Target, the BH0861 protein: MMDVNINPKRQVSQVGDMVSTENDHLYVIVKDEDERAFPYHLVCLRTFTVIQSYDELPTDDELEEDIGETISAVFSHHDANITLNER

Starting design, a 94-residue minibinder: GYLKINVPEFLSWISNLTMTDKKTGETGIYPYTGKIVSPRIHAEILKLFLFSFIPEGEDEEELVKVEEDKNGNAYLVIDKDTYYKNEPIQKFLQ

Computed backbone of the complex, before any changes:
């Protein structure tokens, strides 16, 4: 018998969640508490550009539509260490 | 006490980000443009990066904060004891 391993994709559930795509692009969700209308920002970590801003945490469907790529993983910023490297 | 770091000045020499999975040790390397289009958003992102080095169970939001002045400058504000006791944070900020 072939085993079918179905793991539901973890959705963005909190500020600081990171999203990777099938093309190895990386995005992060941040919140600017001082903005009233659309305080949540999806930021591309390759270009440091805001891709889209939201009034609530985005769904997977919203993320894929706004990114234009298939999401491969969502994970917490606590699951990885980030290092900044010199030129 | 607190250390206060101006975000644009801090970021001017960075070429890329390395993200290391804590469980597997696998790394990803991501280009960094160095362009600061929103100092506040940059600071919020860096705060999240610093949280990755803070042990679970500590009140990370009291230890690392973002401040913005009225001129639009953004700062990382970091508890001094945390900074001096945490070598990964020291490396991140040096």
């Amino acid at each position: 018998m072939m085993d079918v391993n179905i793991n539901p994709k973890r959705q963005v559930s909190q500020v600081g969640d990171m999203v990777s795509t099938e093309n190895d692009h990386l995005y992060v969700i941040v919140k600017d508490e001082d903005e009233r209308a659309f305080p949540y920002h999806l930021v591309c970590l390759r270009t440091f550009t805001v891709i889209q801003s939201y009034d609530e945490l985005p769904t997977d469907d919203e993320l894929e539509e706004d990114i234009g790529e298939t999401i491969s993983a969502v994970f917490s910023h606590h699951d990885a260490n980030i290092t900044l490297n010199e030129r | 006490g607190y250390l206060k770091i101006n975000v644009p000045e801090f970021l001017s020499w960075i070429s890329n980000l390395t993200m290391t999975d804590k469980k597997t040790g696998e790394t990803g390397i991501y280009p960094y443009t160095g362009k600061i289009v929103s100092p506040r958003i940059h600071a919020e992102i860096l705060k999240l990066f610093l949280f990755s080095f803070i042990p679970e169970g500590e009140d990370e939001e009291e230890l690392v904060k973002v401040e913005e002045d009225k001129n639009g400058n953004a700062y990382l504000v970091i508890d001094k004891d945390t900074y001096y006791k945490n070598e990964p944070i020291q490396k991140f900020l040096q």

The site on the target is built mostly from strands. Binder strand 2 pairs with the backbone of target N81, T83 and N85, while binder helix 2 lies across a hydrophobic face that includes target V28, V30, V43, L45 and F48. Around these sit charged and polar target residues such as D34, H78 and E86.

All structures and binding outcomes here are computed predictions, with no experimental measurements behind them. Each variant is compared with the current lead, which at first is the starting design.

## Variant 1: L48→P

Problem: What does L48→P do in binder helix 2?

Solution: It is predicted to weaken binding, and L48 stays. Leucine rests against target G16, V30 and H77, whereas the proline variant cannot be placed reliably on the target. Proline can strain a helix, but without a dependable structure the cause remains open.

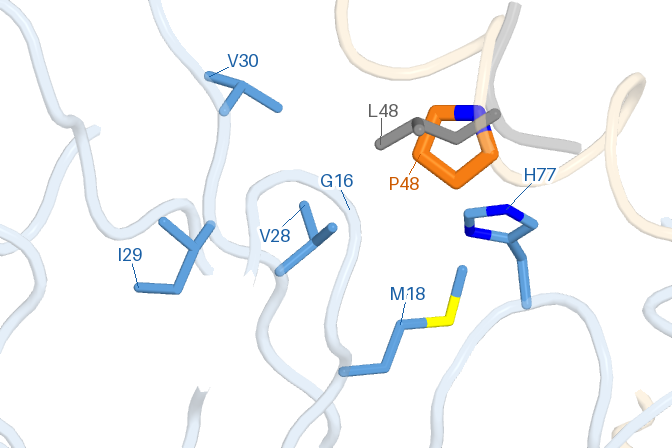
L48→P is shown with the old side chain in gray, the new one in orange, and target residues, including G16, V30 and H77, in blue. Each close-up shows one of several predicted models, with close polar atoms joined by dashes; only those that persist from model to model count as bonds in the text.

## Variant 2: H42→Q

Problem: How does H42→Q, in the same helix, fare?

Solution: The mutation is predicted to be very damaging and is dropped. H42 lies against target F48, and the glutamine variant has no trustworthy bound model. The flat histidine ring may suit its aromatic neighbor better than a flexible amide does.

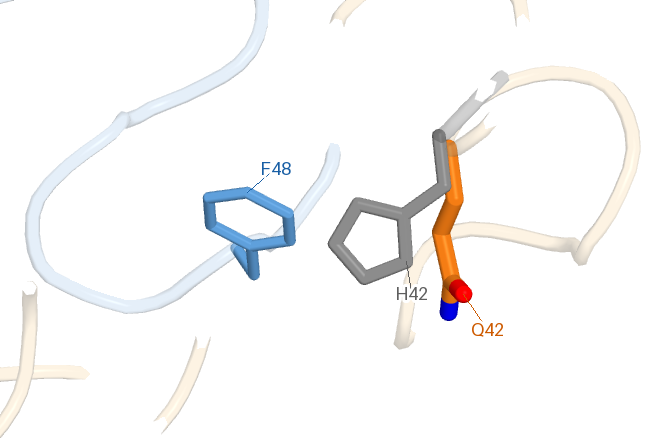
H42→Q beside target F48.

## Variant 3: W13→R

Problem: What follows from W13→R in binder helix 1?

Solution: This variant is predicted to bind more tightly and becomes the current lead. Tryptophan touches target E86 and shares a backbone hydrogen bond with target R87. Arginine gives up that bond but keeps the E86 contact and adds a salt bridge to it, so charge pairing probably explains the gain. Nearby, binder S15 gains a hydrogen bond to the R87 backbone.

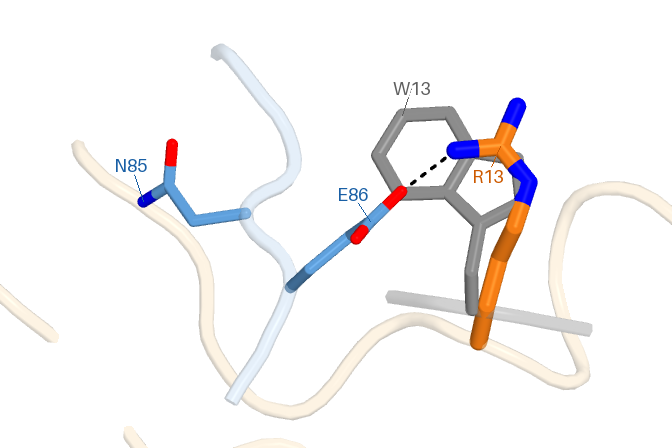
W13→R with target N85 and E86.

## Variant 4: I45→V

Problem: I45→V removes one carbon from a side chain in binder helix 2. What is the effect?

Solution: It is predicted to strengthen binding, and V45 joins R13 in the current lead. Valine keeps isoleucine's contacts with target V28, V43 and F48 but loses target L45. Binder E44 now meets target V30, and binder S52 hydrogen-bonds to the backbone of target A80, suggesting that the smaller residue lets the helix settle differently.

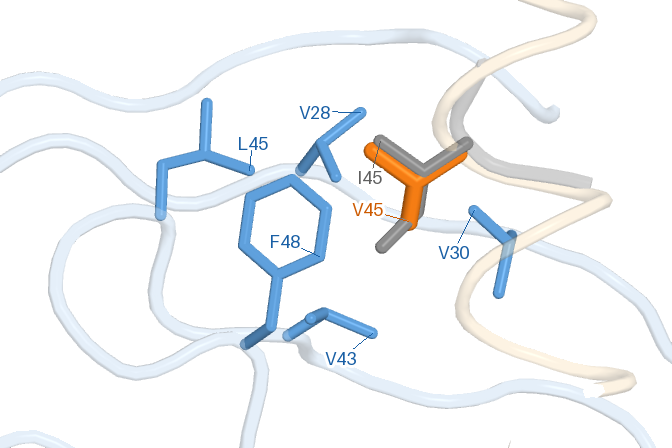
I45→V among target V28, V30, V43, L45 and F48.

## Variant 5: L48→P

Problem: What does L48→P do in a binder that carries R13 and V45?

Solution: Here it is predicted to be tolerated, with no clear gain, so L48 stays. Proline touches target G16 but loses target V30 and H77, while binder K22 and S52 pick up contacts with H77 that may compensate. The same mutation can evidently fare differently in different backgrounds.

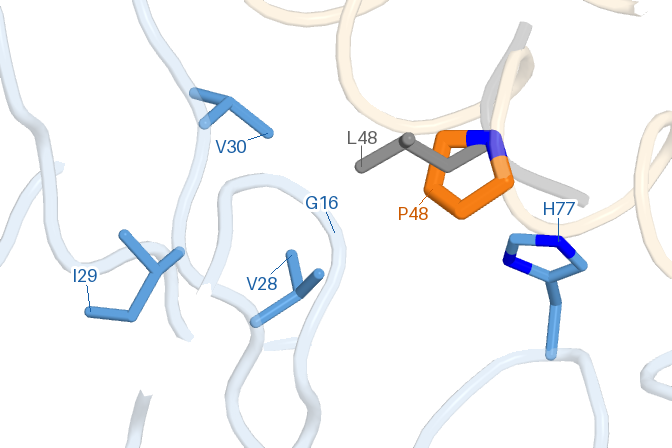
L48→P near target G16, V30 and H77.

## Variant 6: F92→N

Problem: How does binder helix 4 respond to F92→N?

Solution: The mutation is computed to be strongly unfavorable, and F92 is kept. Its ring covers target I82, T83 and L84. Asparagine still touches T83 and hydrogen-bonds to the backbone of the other two, but those bonds apparently cannot replace a broad hydrophobic contact.

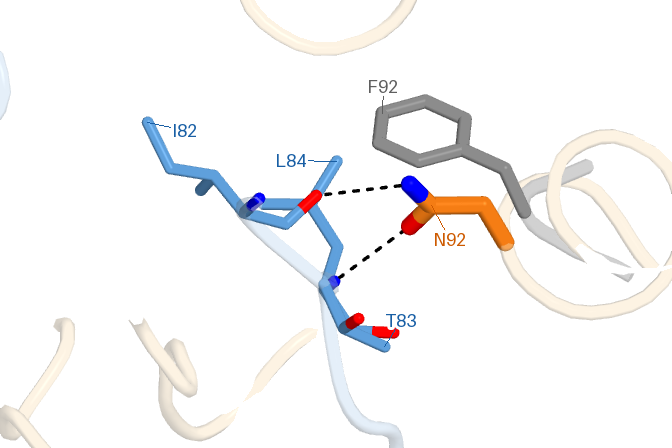
F92→N with target I82, T83 and L84.

## Variant 7: F51→G

Problem: What happens with F51→G in binder helix 2?

Solution: The variant is predicted to bind more weakly and is set aside. Both residues only graze target H77 and H78, so direct contacts explain little. Glycine's flexibility may make the helix less stable.

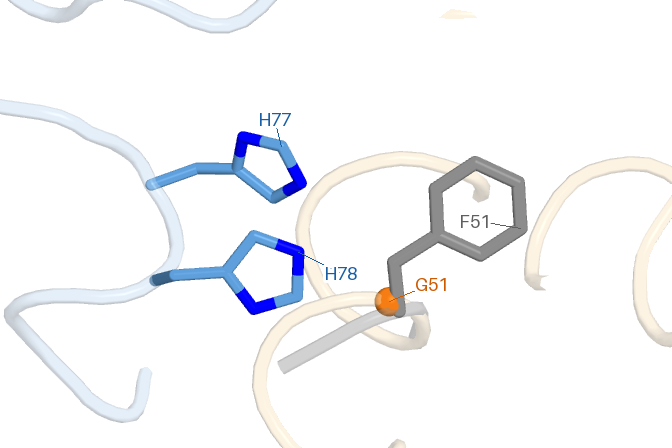
F51→G near target H77 and H78.

## Variant 8: S52→I

Problem: One position along the binder, what does S52→I do?

Solution: It is predicted to weaken binding greatly, so S52 remains. Serine hydrogen-bonds to target N81 and to the backbone of target A80. Isoleucine exchanges those bonds for packing against target H77 and I82. This spot seems to need a small polar group more than added hydrophobic bulk.

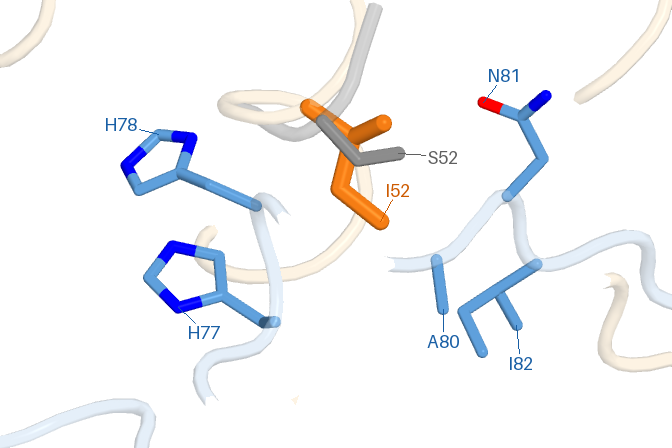
S52→I among target H77, A80, N81 and I82.

## Variant 9: R13→K

Problem: How does R13→K in binder helix 1 compare with the current lead?

Solution: Predicted binding is essentially unchanged, and R13 is retained. Lysine reproduces both the packing and the salt bridge with target E86, which suggests that the positive charge matters more than the group carrying it.

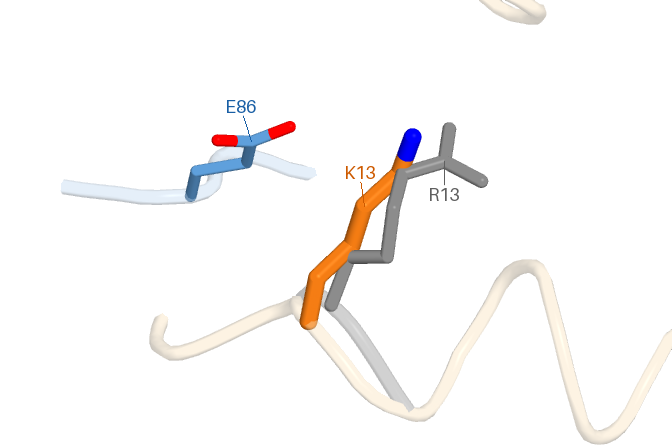
R13→K beside target E86.

## Variant 10: G34→Q

Problem: What comes of G34→Q in a binder loop?

Solution: It is computed to be unfavorable and is not kept. Neither residue makes much contact with target R46 or T47, so the interface offers no clear explanation. The loop may rely on a backbone shape that glycine adopts more easily.

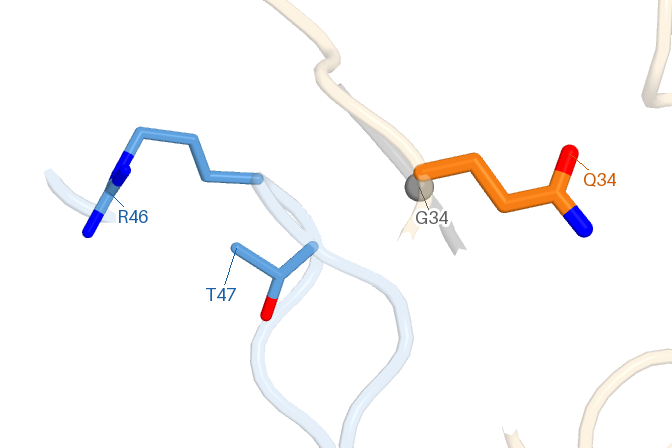
G34→Q near target R46 and T47.

## Variant 11: T33→I

Problem: In the same loop, what is the effect of T33→I?

Solution: This mutation is predicted to weaken binding, and T33 stays. Isoleucine preserves threonine's backbone hydrogen bond with target R46 and adds packing against target R46 and T47. The extra contact does not account for the result, though the exchange of a polar hydroxyl for a bulkier hydrocarbon group might.

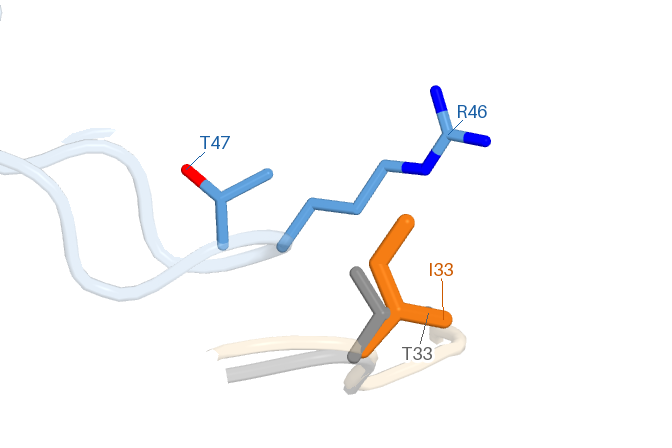
T33→I with target R46 and T47.

## Variant 12: Y32→M

Problem: How does Y32→M, also in this binder loop, fare?

Solution: The variant is predicted to bind far more weakly and is discarded. Like tyrosine, methionine touches target F48, and it also reaches target L84. However, binder V45 loses F48 and binder L17 loses L84. The aromatic ring may organize the surrounding packing in a way that a flexible chain cannot.

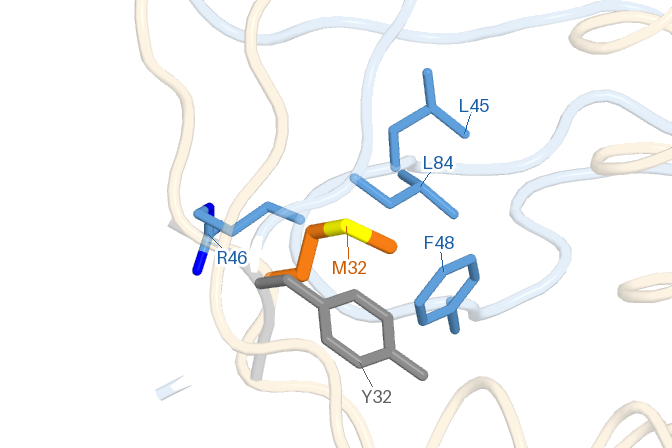
Y32→M among target L45, R46, F48 and L84.

## Variant 13: Y30→V

Problem: What does Y30→V do in binder strand 3?

Solution: It is predicted to be highly damaging, so Y30 is kept. Tyrosine lies against target L26, which valine scarcely reaches. Valine generally suits strands, but here it is probably too short to span the gap.

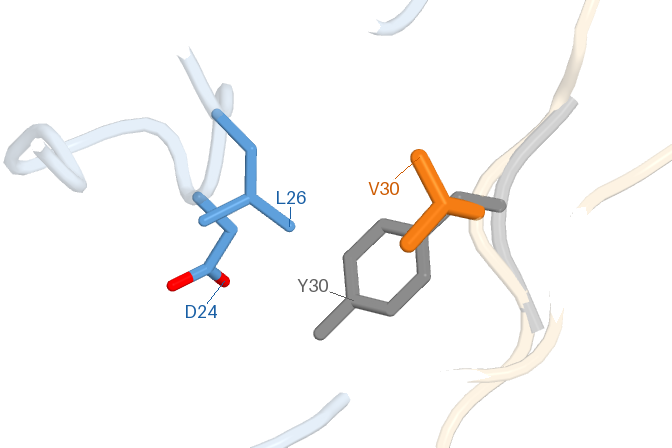
Y30→V with target D24 and L26.

## Variant 14: Y32→E

Problem: Back at binder position 32, what follows from Y32→E?

Solution: Binding is predicted to weaken sharply, and Y32 again stays. Tyrosine contacts target F48, while the glutamate variant yields no reliable bound arrangement. Loss of the ring is a plausible cause, as with methionine, and a charge beside a hydrophobic residue may add to the cost.

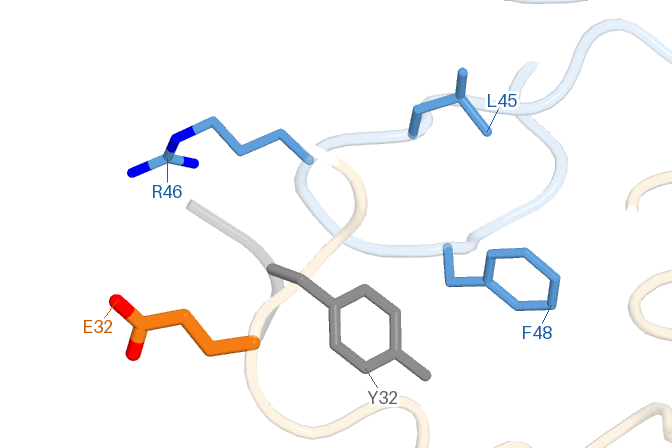
Y32→E near target L45, R46 and F48.

## Variant 15: F92→L

Problem: F92→L swaps one hydrophobic residue for another in binder helix 4. What is the result?

Solution: The swap is computed to be very unfavorable and is dropped. Where phenylalanine sits against target I82, T83 and L84, leucine only brushes I82 and L84. Binder S52 also loses hydrogen bonds to target A80 and N81. Hydrophobic character alone seems insufficient without the ring's size and shape.

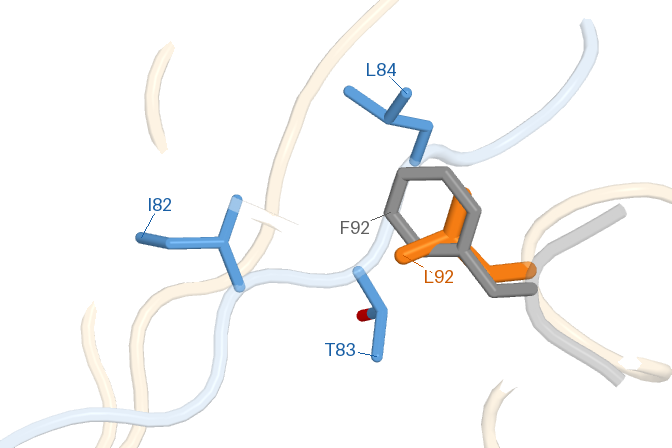
F92→L beside target I82, T83 and L84.

## Variant 16: L48→S

Problem: How does binder helix 2 respond to L48→S?

Solution: The mutation is predicted to be tolerated but brings no advantage, so the current lead stands. Leucine's contacts with target G16, V30 and H77 become marginal with serine, while binder V45 gains a contact with target V30. In this background, leucine's packing appears dispensable.

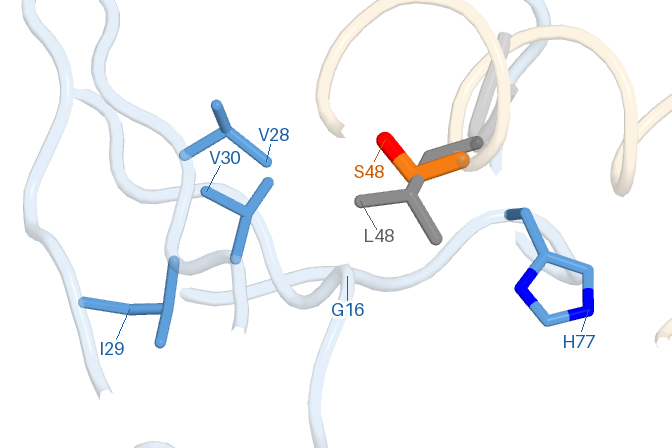
L48→S among target G16, V28, V30 and H77.

## Variant 17: F92→S

Problem: What happens with F92→S in the binder?

Solution: This variant is predicted to bind much more weakly, and F92 remains. Serine hardly reaches target I82, T83 and L84, all of which the ring contacts, and binder S52 loses its hydrogen bonds to target N81. Binder L46 and F53 gain contacts with L84 and I82, respectively, but these apparently cannot stand in for the ring.

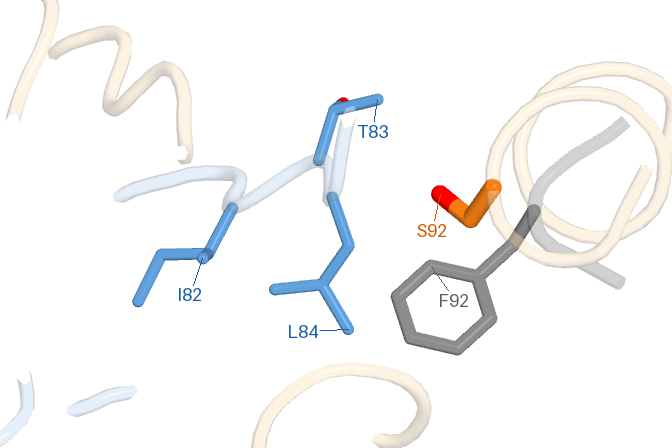
F92→S with target I82, T83 and L84.

## Variant 18: R13→D

Problem: What is the effect of R13→D in binder helix 1?

Solution: It is predicted to be damaging, so R13 stays. The salt bridge with target E86 gives way to two negative charges close together. Aspartate does form a backbone hydrogen bond with target R87, but the lost attraction and new repulsion probably outweigh it.

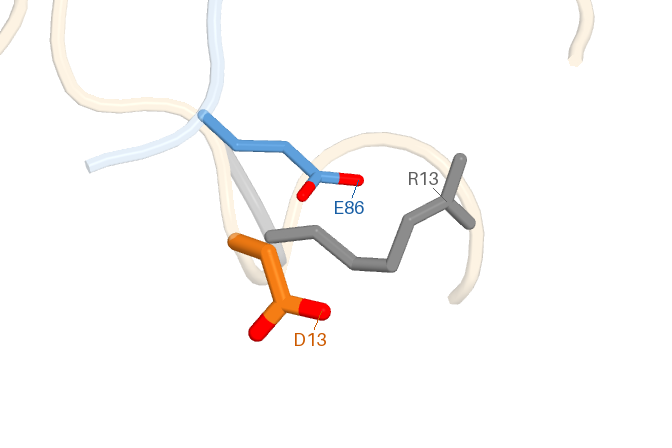
R13→D beside target E86.

## Variant 19: L17→N

Problem: How does L17→N in binder strand 2 fare?

Solution: It is predicted to weaken binding severely and is not carried forward. Leucine nestles against target I82 and L84, whereas asparagine makes only glancing contact with them and their neighbors. A polar amide is likely a poor partner for these hydrophobic side chains.

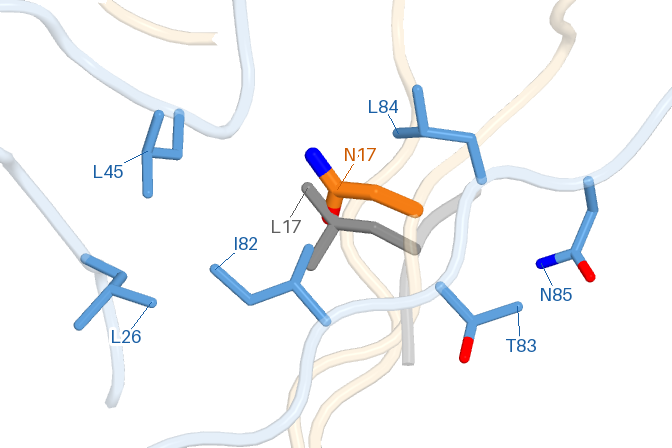
L17→N among target L45, I82, T83, L84 and N85.

## The final design and what the target favors

The best design overall carries W13→R and I45→V and is predicted to bind far more tightly than the starting design.

Final sequence: GYLKINVPEFLSRISNLTMTDKKTGETGIYPYTGKIVSPRIHAEVLKLFLFSFIPEGEDEEELVKVEEDKNGNAYLVIDKDTYYKNEPIQKFLQ

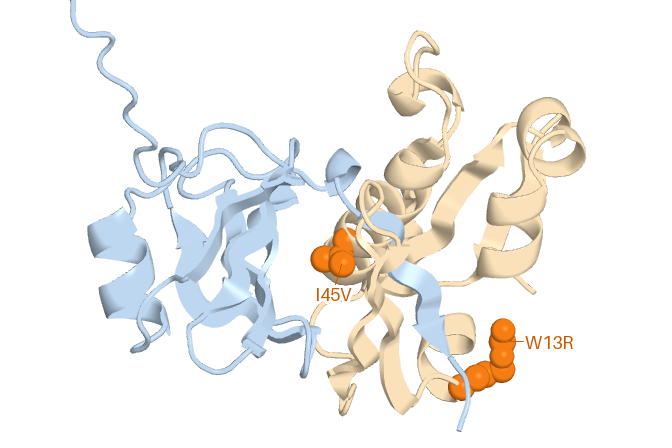
The whole final complex, with the target in pale blue, the binder in pale orange, and the side chains that differ from the start as orange spheres.

The predictions favor a binder that pairs a strand with target N81 to N85 and covers target I82 and L84 with hydrophobic side chains, namely leucine at binder position 17 and phenylalanine at 92. They also favor rings elsewhere, with binder Y30 against target L26, and binder Y32 and H42 against target F48. At binder position 45, valine is preferred to the larger isoleucine.

Among the polar contacts, the predictions favor serine at binder position 52 for hydrogen bonds to target A80 and N81, and arginine or lysine at binder position 13 opposite target E86. Binder position 48 accepts proline or serine once R13 and V45 are present. Binder T33, G34 and F51 are preferred to the replacements tried, although their contacts do not show why.

The changes to avoid, according to these predictions, are removing the rings at binder positions 30, 32, 42 and 92, or placing a polar residue at 17, a bulky hydrophobic one at 52 or a negative charge at 13.